# Nanobody variants against a WYL domain-containing protein

The target is a WYL domain-containing protein from Sphingomonadales.

Target sequence: MSTNQLLLEAIALKKCVTAVYNGVAMKLAPHVLYTKNNALFIDAITLEKHGEPPREKKLGAFHLQGLNDLQITDSHFEIDELFEPEAEKYEGAALFKISA

Starting nanobody, numbered sequentially along the chain: QVQLQESGGGLVQAGGSLRLSCTTSGFTSSIFRLSWFRQAPGEEREFVGAIIVIDGRTDYADSVKGRFTISRDNAKNTFYLQMNSLKTEDTAVYYCAALDIDDLAGPRPEDLKYWGQGTQVTVSS

Co-folded model of the target and the binder:
Amino acid sequence: MSTNQLLLEAIALKKCVTAVYNGVAMKLAPHVLYTKNNALFIDAITLEKHGEPPREKKLGAFHLQGLNDLQITDSHFEIDELFEPEAEKYEGAALFKISA
Amino acid sequence: QVQLQESGGGLVQAGGSLRLSCTTSGFTSSIFRLSWFRQAPGEEREFVGAIIVIDGRTDYADSVKGRFTISRDNAKNTFYLQMNSLKTEDTAVYYCAALDIDDLAGPRPEDLKYWGQGTQVTVSS
Repeated sequence: MSTNQLLLEAIALKKCVTAVYNGVAMKLAPHVLYTKNNALFIDAITLEKHGEPPREKKLGAFHLQGLNDLQITDSHFEIDELFEPEAEKYEGAALFKISA
Repeated sequence: QVQLQESGGGLVQAGGSLRLSCTTSGFTSSIFRLSWFRQAPGEEREFVGAIIVIDGRTDYADSVKGRFTISRDNAKNTFYLQMNSLKTEDTAVYYCAALDIDDLAGPRPEDLKYWGQGTQVTVSS
């Protein structure tokens, strides 16, 4: 299963993913897949870094090519209020946004 | 390569129904979203609705909500647009377009790579 397929599935079904990003093991809640500068990104809530909840909740941007060992989990998440589906960064760029 | 072909268009009286088909070949397992658009003469292409393949979730333009339904035939790689309570303003060429998970380009109509040739729907009063 390709990285694109895993992320689109996770966004569609609201399933958490795990990956190694910049050498950091993470659990993520992906909300949108979009293009930026001819590259693919997701914006996701980081649920865990190195197995621990982060001190501050954040919707971060992740370059798809930097996501290693990507796996979809059976854990689900709810849409986070930090996600702004109409944000200017997604205009004309979003391939798939999370929805209820 | 990948092909989409619409069928089922024709002439129908206002208040009537029509079912359009979009038959896919060459990449059925990699279609993530199948969308329907329409274009009246002198107008831009207008979004009608879409289905997300993985969970069957649908979305529709406000102008067609409650009248149009998108579905999929799991056995035949065919998507349907059921159009009920048709109005003269529904007269247009109808197109299907696919977002292929393995060939992502962008979400807007001008960014989609895979389109059918169109089928004419004419609604008479």

Every structure and outcome here is a computed prediction, and no binding has been measured.

## Mutant 1: F32->W, R108->T

Binder F32, in CDR1, rests against target L8 and F96, and binder R108, in CDR3, against target G92. Predicted affinity is lower after the swaps. No reliable pose emerges, so the contacts cannot explain why.

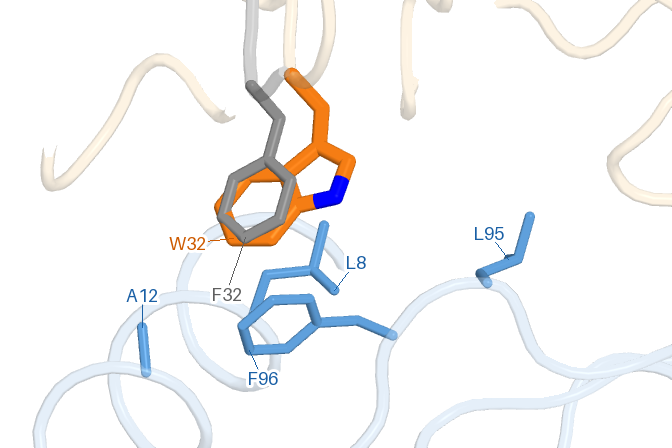
F32->W beside target L8, A12, L95 and F96, with the old side chain gray, the new one orange and target residues blue. These views use one predicted model apiece and draw its polar contacts as dashes; the text goes by what most predictions agree on, which may be fewer bonds.

## Mutant 2: I101->V

I101, in CDR3, contacts target N4, Q5 and L8, and its backbone hydrogen-bonds to N4. The mutant is expected to be a stronger binder and becomes the running best. Valine keeps the bond and the packing against Q5 and L8, so a smaller branched side chain may fit this helix more comfortably.

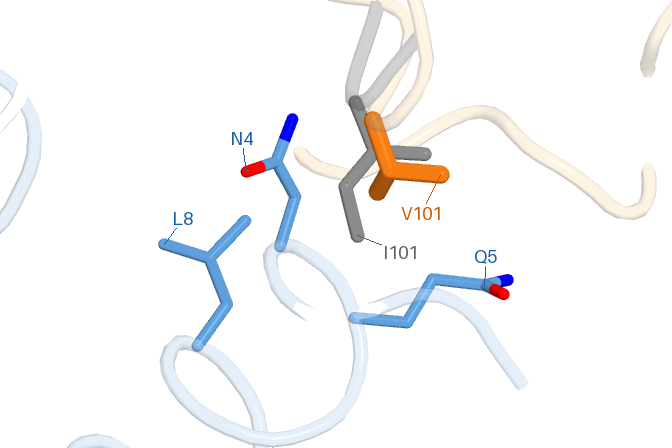
I101->V beside target N4, Q5 and L8.

## Mutant 3: D100->S, P107->N

In CDR3, D100 has no lasting target contact, while P107 lies against target A94. The pair brings a predicted gain and is carried forward. S100 also lacks steady contact and N107 only grazes target T35 and L95, but binder I54 gains packing against target L8, A12 and F96. The benefit may be indirect, through a shift in how the nanobody sits.

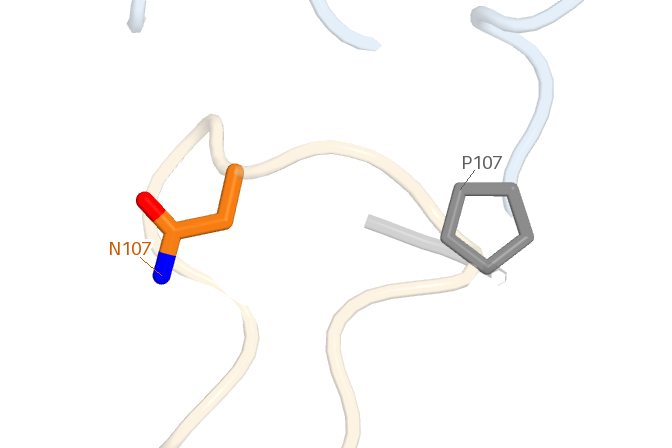
P107->N, with the old binder laid onto the new pose.

## Mutant 4: V101->Y

In the running best, V101 touches target N4, Q5 and L8. Tyrosine is expected to reduce affinity, so valine stays. Y101 retains the backbone bond to N4 and the packing against Q5 and L8. Binder L104 gains contact with target N4, but binder I54 and D55 lose target F96, suggesting that the bulky ring nudges the pose at CDR2's expense.

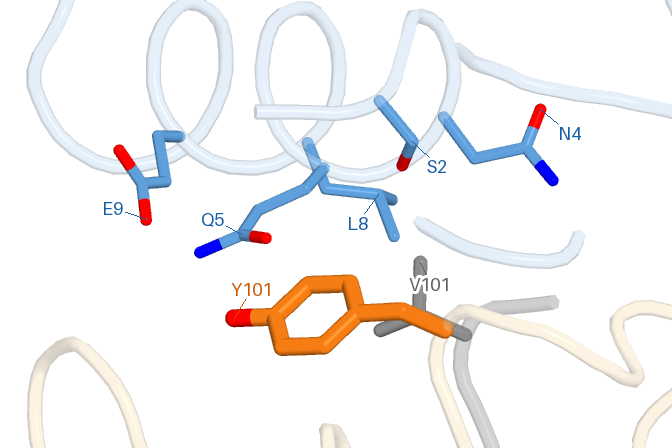
V101->Y beside target N4, Q5, L8 and E9.

## Mutant 5: V101->L, G106->Y

Binder V101 sits on target N4, Q5 and L8, and G106, also in CDR3, brushes target T35, N38, A39 and L40. This mutant is predicted to bind far worse than the running best. Its placement is uncertain; either larger residue might crowd the interface.

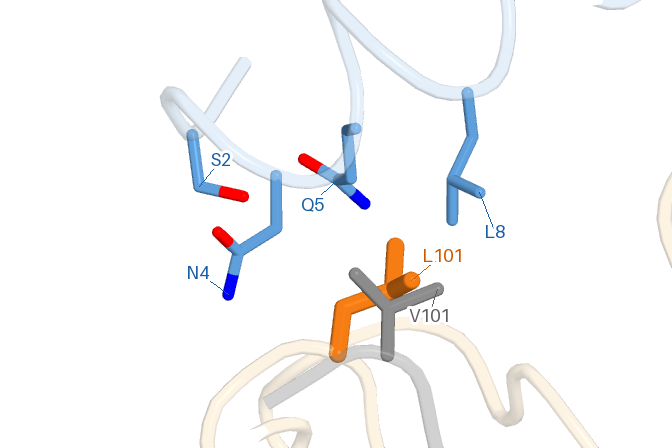
V101->L beside target S2, N4, Q5 and L8.

## Mutant 6: D55->V, P109->S

D55, in CDR2, touches target F96, and P109, in CDR3, meets target G92 and L95. The result is a large predicted loss, with no dependable pose. Removing the aspartate or the loop-stiffening proline could be responsible.

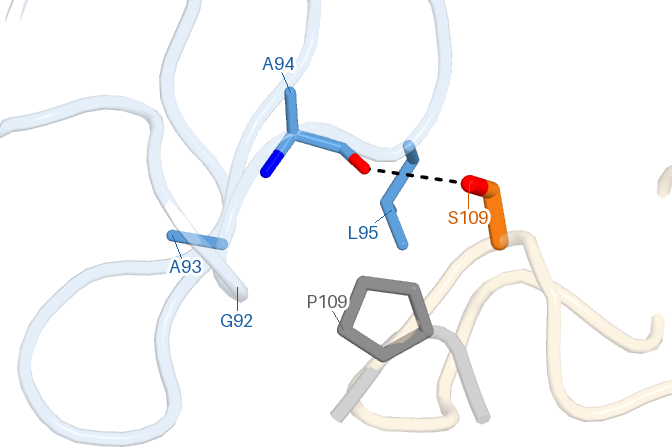
P109->S beside target G92, A93, A94 and L95.

## Mutant 7: I54->L, L104->D

I54, in CDR2, nestles among target L8, E9, A12 and F96. L104, in CDR3, contacts target L95 and hydrogen-bonds through its backbone to target N4. Predicted affinity is much lower, and the complex cannot be modelled reliably. A charge beside nonpolar L95 is probably costly, though the altered branching at 54 may contribute.

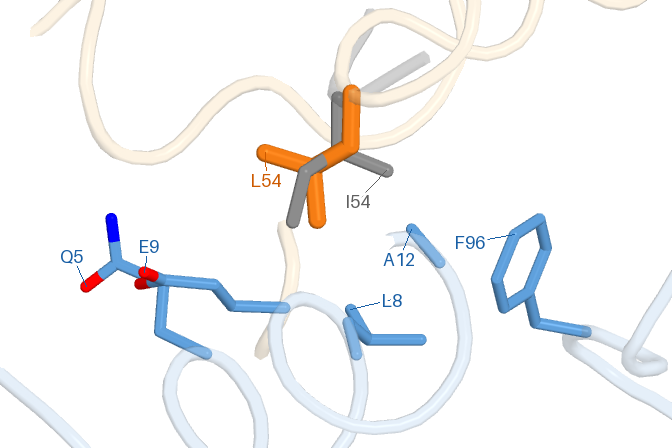
I54->L beside target L8, E9, A12 and F96.

## Mutant 8: F32->M, L104->N

Binder F32 leans on target L8 and F96, and binder L104 on target L95. The mutant is expected to be a far weaker binder. No clear pose results, but losing an aromatic ring and making a leucine site polar could each weaken nonpolar packing.

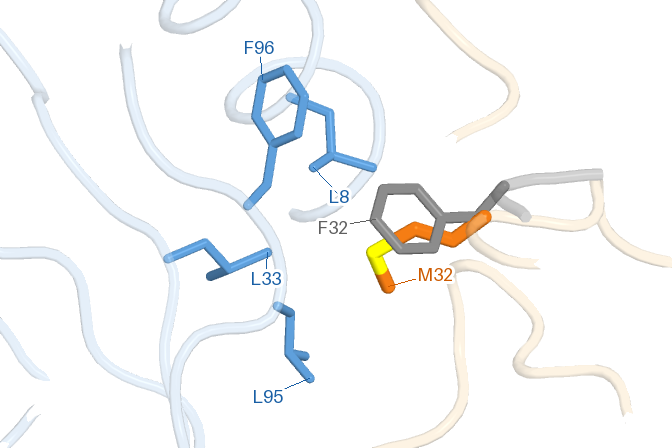
F32->M beside target L8, L33, L95 and F96.

## Mutant 9: S30->D, L104->Y

S30, in CDR1, just reaches target Q5, while binder L104 rests on target L95. These swaps are expected to reduce affinity sharply. Without a trustworthy pose, the added charge and the added bulk are both possible causes.

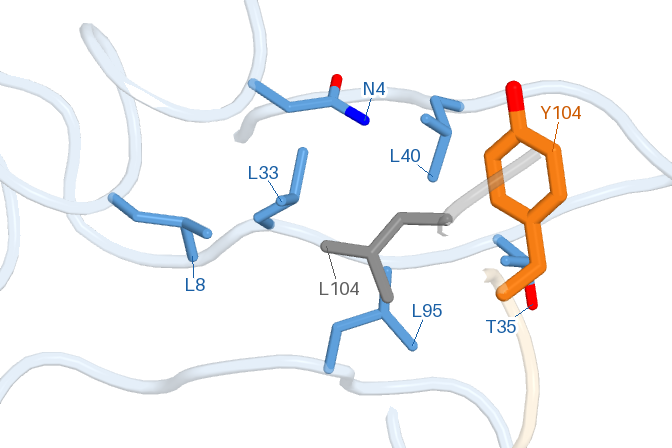
L104->Y beside target N4, L33, L40 and L95.

## Mutant 10: A105->L, N107->F

In CDR3, A105 makes glancing contact with target L40, as N107 does with target T35 and L95. Predicted affinity is much higher, and both swaps join the running best.

L105 lies against target T35, N38, A39 and L40, and F107 against target T35, A93 and L95. Binder F32 also gains target L95, and binder L104 gains target N4 and L33. The larger hydrophobic side chains likely fill loosely occupied space, though neither swap is tested alone.

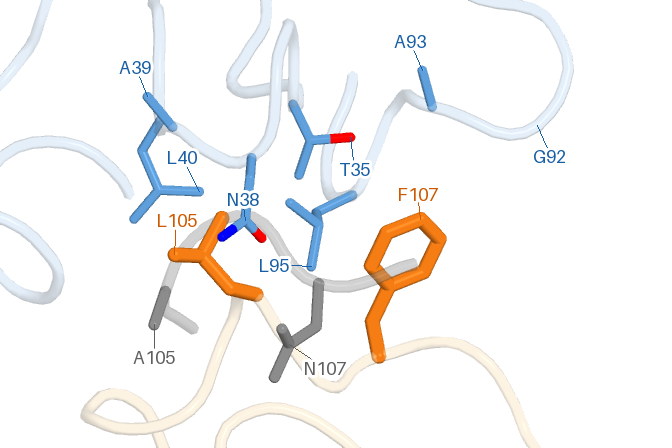
A105->L and N107->F beside target T35, N38, A39, L40, A93 and L95.

## Mutant 11: D55->V, F107->Y

Binder D55 touches target F96, and binder F107 covers target T35, A93 and L95. A large predicted loss follows. Y107 keeps that packing and adds hydrogen bonds to the target backbone at G92 and A93. However, V55 moves to target A12, binder I54 loses F96, and binder R57 loses its bond to target K97, which points to trouble in CDR2.

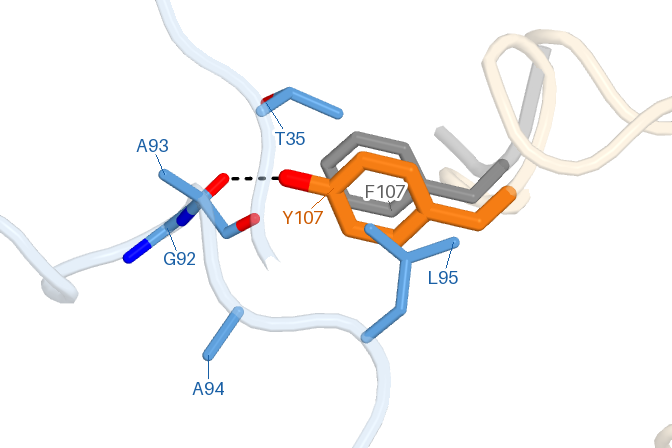
F107->Y beside target T35, G92, A93, A94 and L95.

## Mutant 12: R57->S, V101->G

R57, in CDR2, lies against target F96 and hydrogen-bonds to target S99 and the K97 backbone. Binder V101 touches target Q5, its backbone bonded to N4. The mutant is predicted to bind much worse and has no convincing pose. Serine probably lacks arginine's reach, while glycine removes packing and may loosen CDR3.

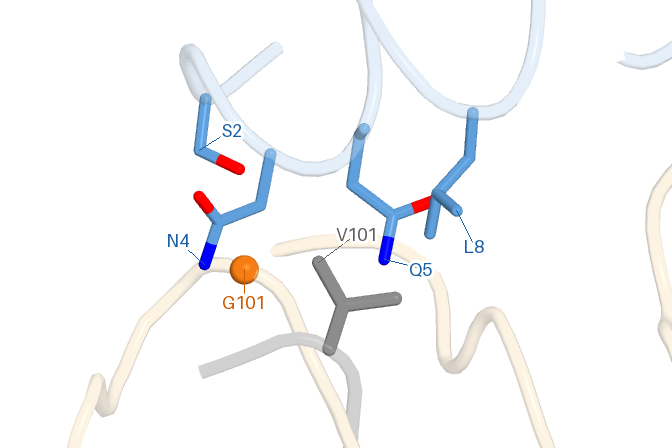
V101->G beside target S2, N4, Q5 and L8.

## Mutant 13: D55->V

Binder D55, which contacts target F96, is now swapped alone. Predicted affinity is far lower. V55 touches target A12 instead, and binder I54 loses target L8, A12 and F96. Valine seems to disturb its neighbor's seating, and this swap could account for much of the loss in mutants 6 and 11.

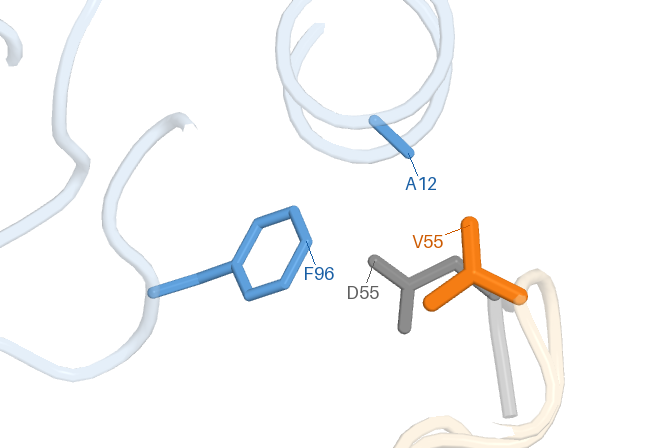
D55->V beside target A12 and F96.

## Mutant 14: L105->A, R108->N

Binder L105 spans target T35, N38, A39 and L40, and binder R108 hydrogen-bonds to the backbone of target G92. A much weaker binder is expected. A105 reaches only L40, N108 has no lasting contact, and binder L104 and F107 lose target L33 and T35, respectively. Both the thinner packing and the missing bond may matter.

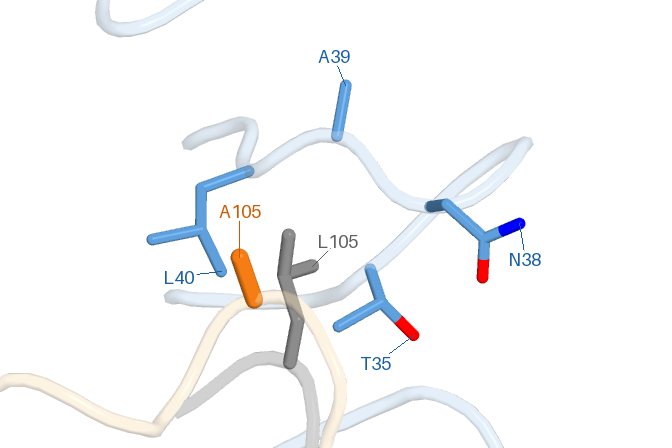
L105->A beside target T35, N38, A39 and L40.

## Mutant 15: F107->Y

Binder F107, lying over target T35, A93 and L95, is swapped alone. Predicted affinity is essentially unchanged, and the running best keeps phenylalanine. Tyrosine holds T35 and L95, loses A93 and hydrogen-bonds to the target's G92 backbone. That bond may merely repay the cost of taking the hydroxyl out of water. The result also implicates D55->V in mutant 11.

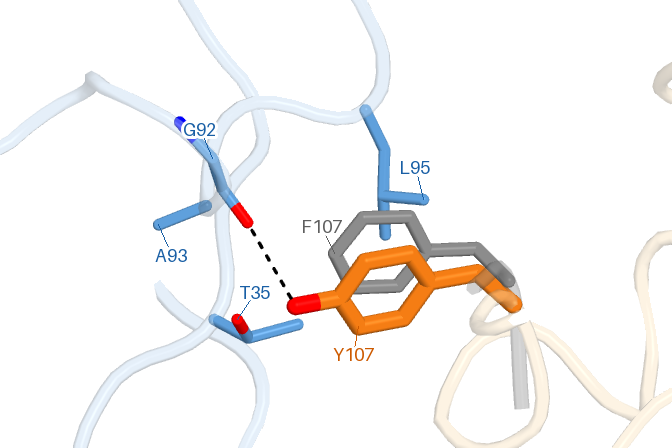
F107->Y beside target T35, G92, A93 and L95.

## Mutant 16: R57->S, F107->I

Binder R57 engages target F96, K97 and S99, while binder F107 meets target T35, A93 and L95. Together the swaps are expected to reduce affinity greatly. S57 makes no steady contact, I107 keeps only L95, and binder L104 loses target L33. Both replacements appear too short, though their effects cannot be separated.

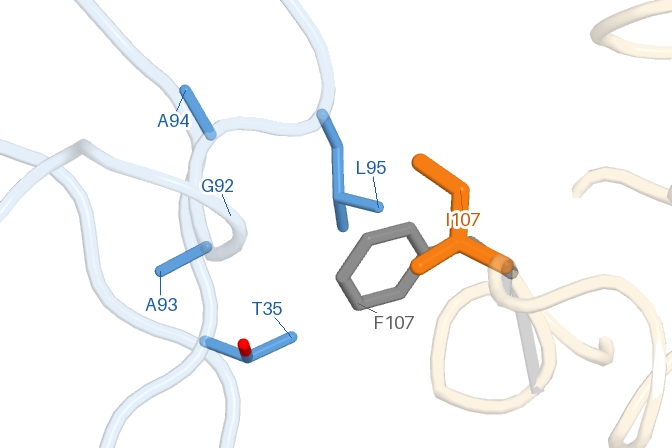
F107->I beside target T35, A93 and L95.

## Mutant 17: V101->K, L105->S

Binder V101 sits by target N4 and Q5, and binder L105 against target T35, N38, A39 and L40. The predicted loss is large, and the pose is unresolved. Lysine may be too long for its site, and serine too small and polar to replace leucine.

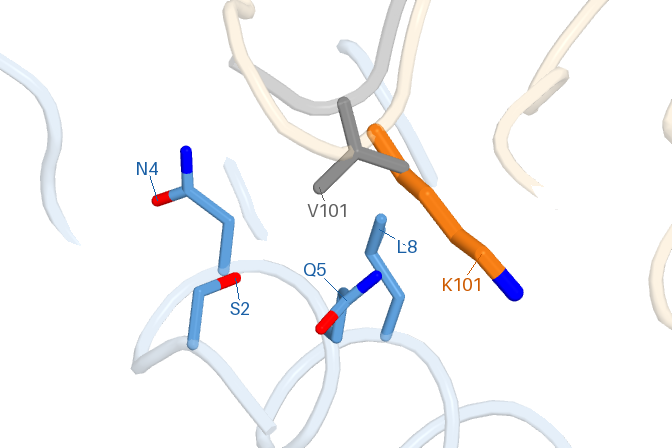
V101->K beside target S2, N4, Q5 and L8.

## The overall best and what the target favors

Mutant 10 is the overall best and is predicted to bind far better than the start. It carries D100->S, I101->V, A105->L and P107->F.

Final sequence: QVQLQESGGGLVQAGGSLRLSCTTSGFTSSIFRLSWFRQAPGEEREFVGAIIVIDGRTDYADSVKGRFTISRDNAKNTFYLQMNSLKTEDTAVYYCAALSVDDLLGFRPEDLKYWGQGTQVTVSS

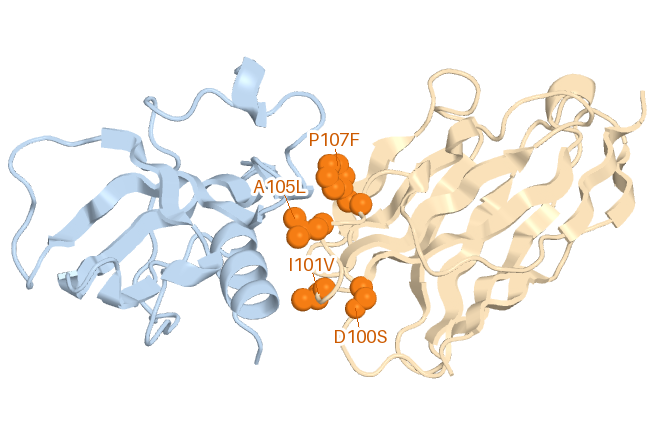
The final complex, with the target pale blue, the binder pale orange and side chains that differ from the start as orange spheres.

The predictions favor a hydrophobic CDR3 face over target L33, T35, L40 and L95, with leucines at binder 104 and 105 and an aromatic ring, phenylalanine or tyrosine, at 107. At binder 101, whose backbone bonds to target N4, they prefer compact valine to isoleucine or tyrosine.

They also favor keeping binder F32, I52, I54, D55 and R57 around target F96, along with the hydrogen bonds from binder R57 and R108. Among these residues only D55 is tested alone, and I52 is never varied.

The clearest swap to avoid is D55->V. Paired swaps also argue, less directly, against polar or bulkier residues at 104, small ones at 105 and a shortened side chain at 57. Added hydrophobic bulk is expected to enhance affinity where it fills a gap and leaves neighboring contacts intact.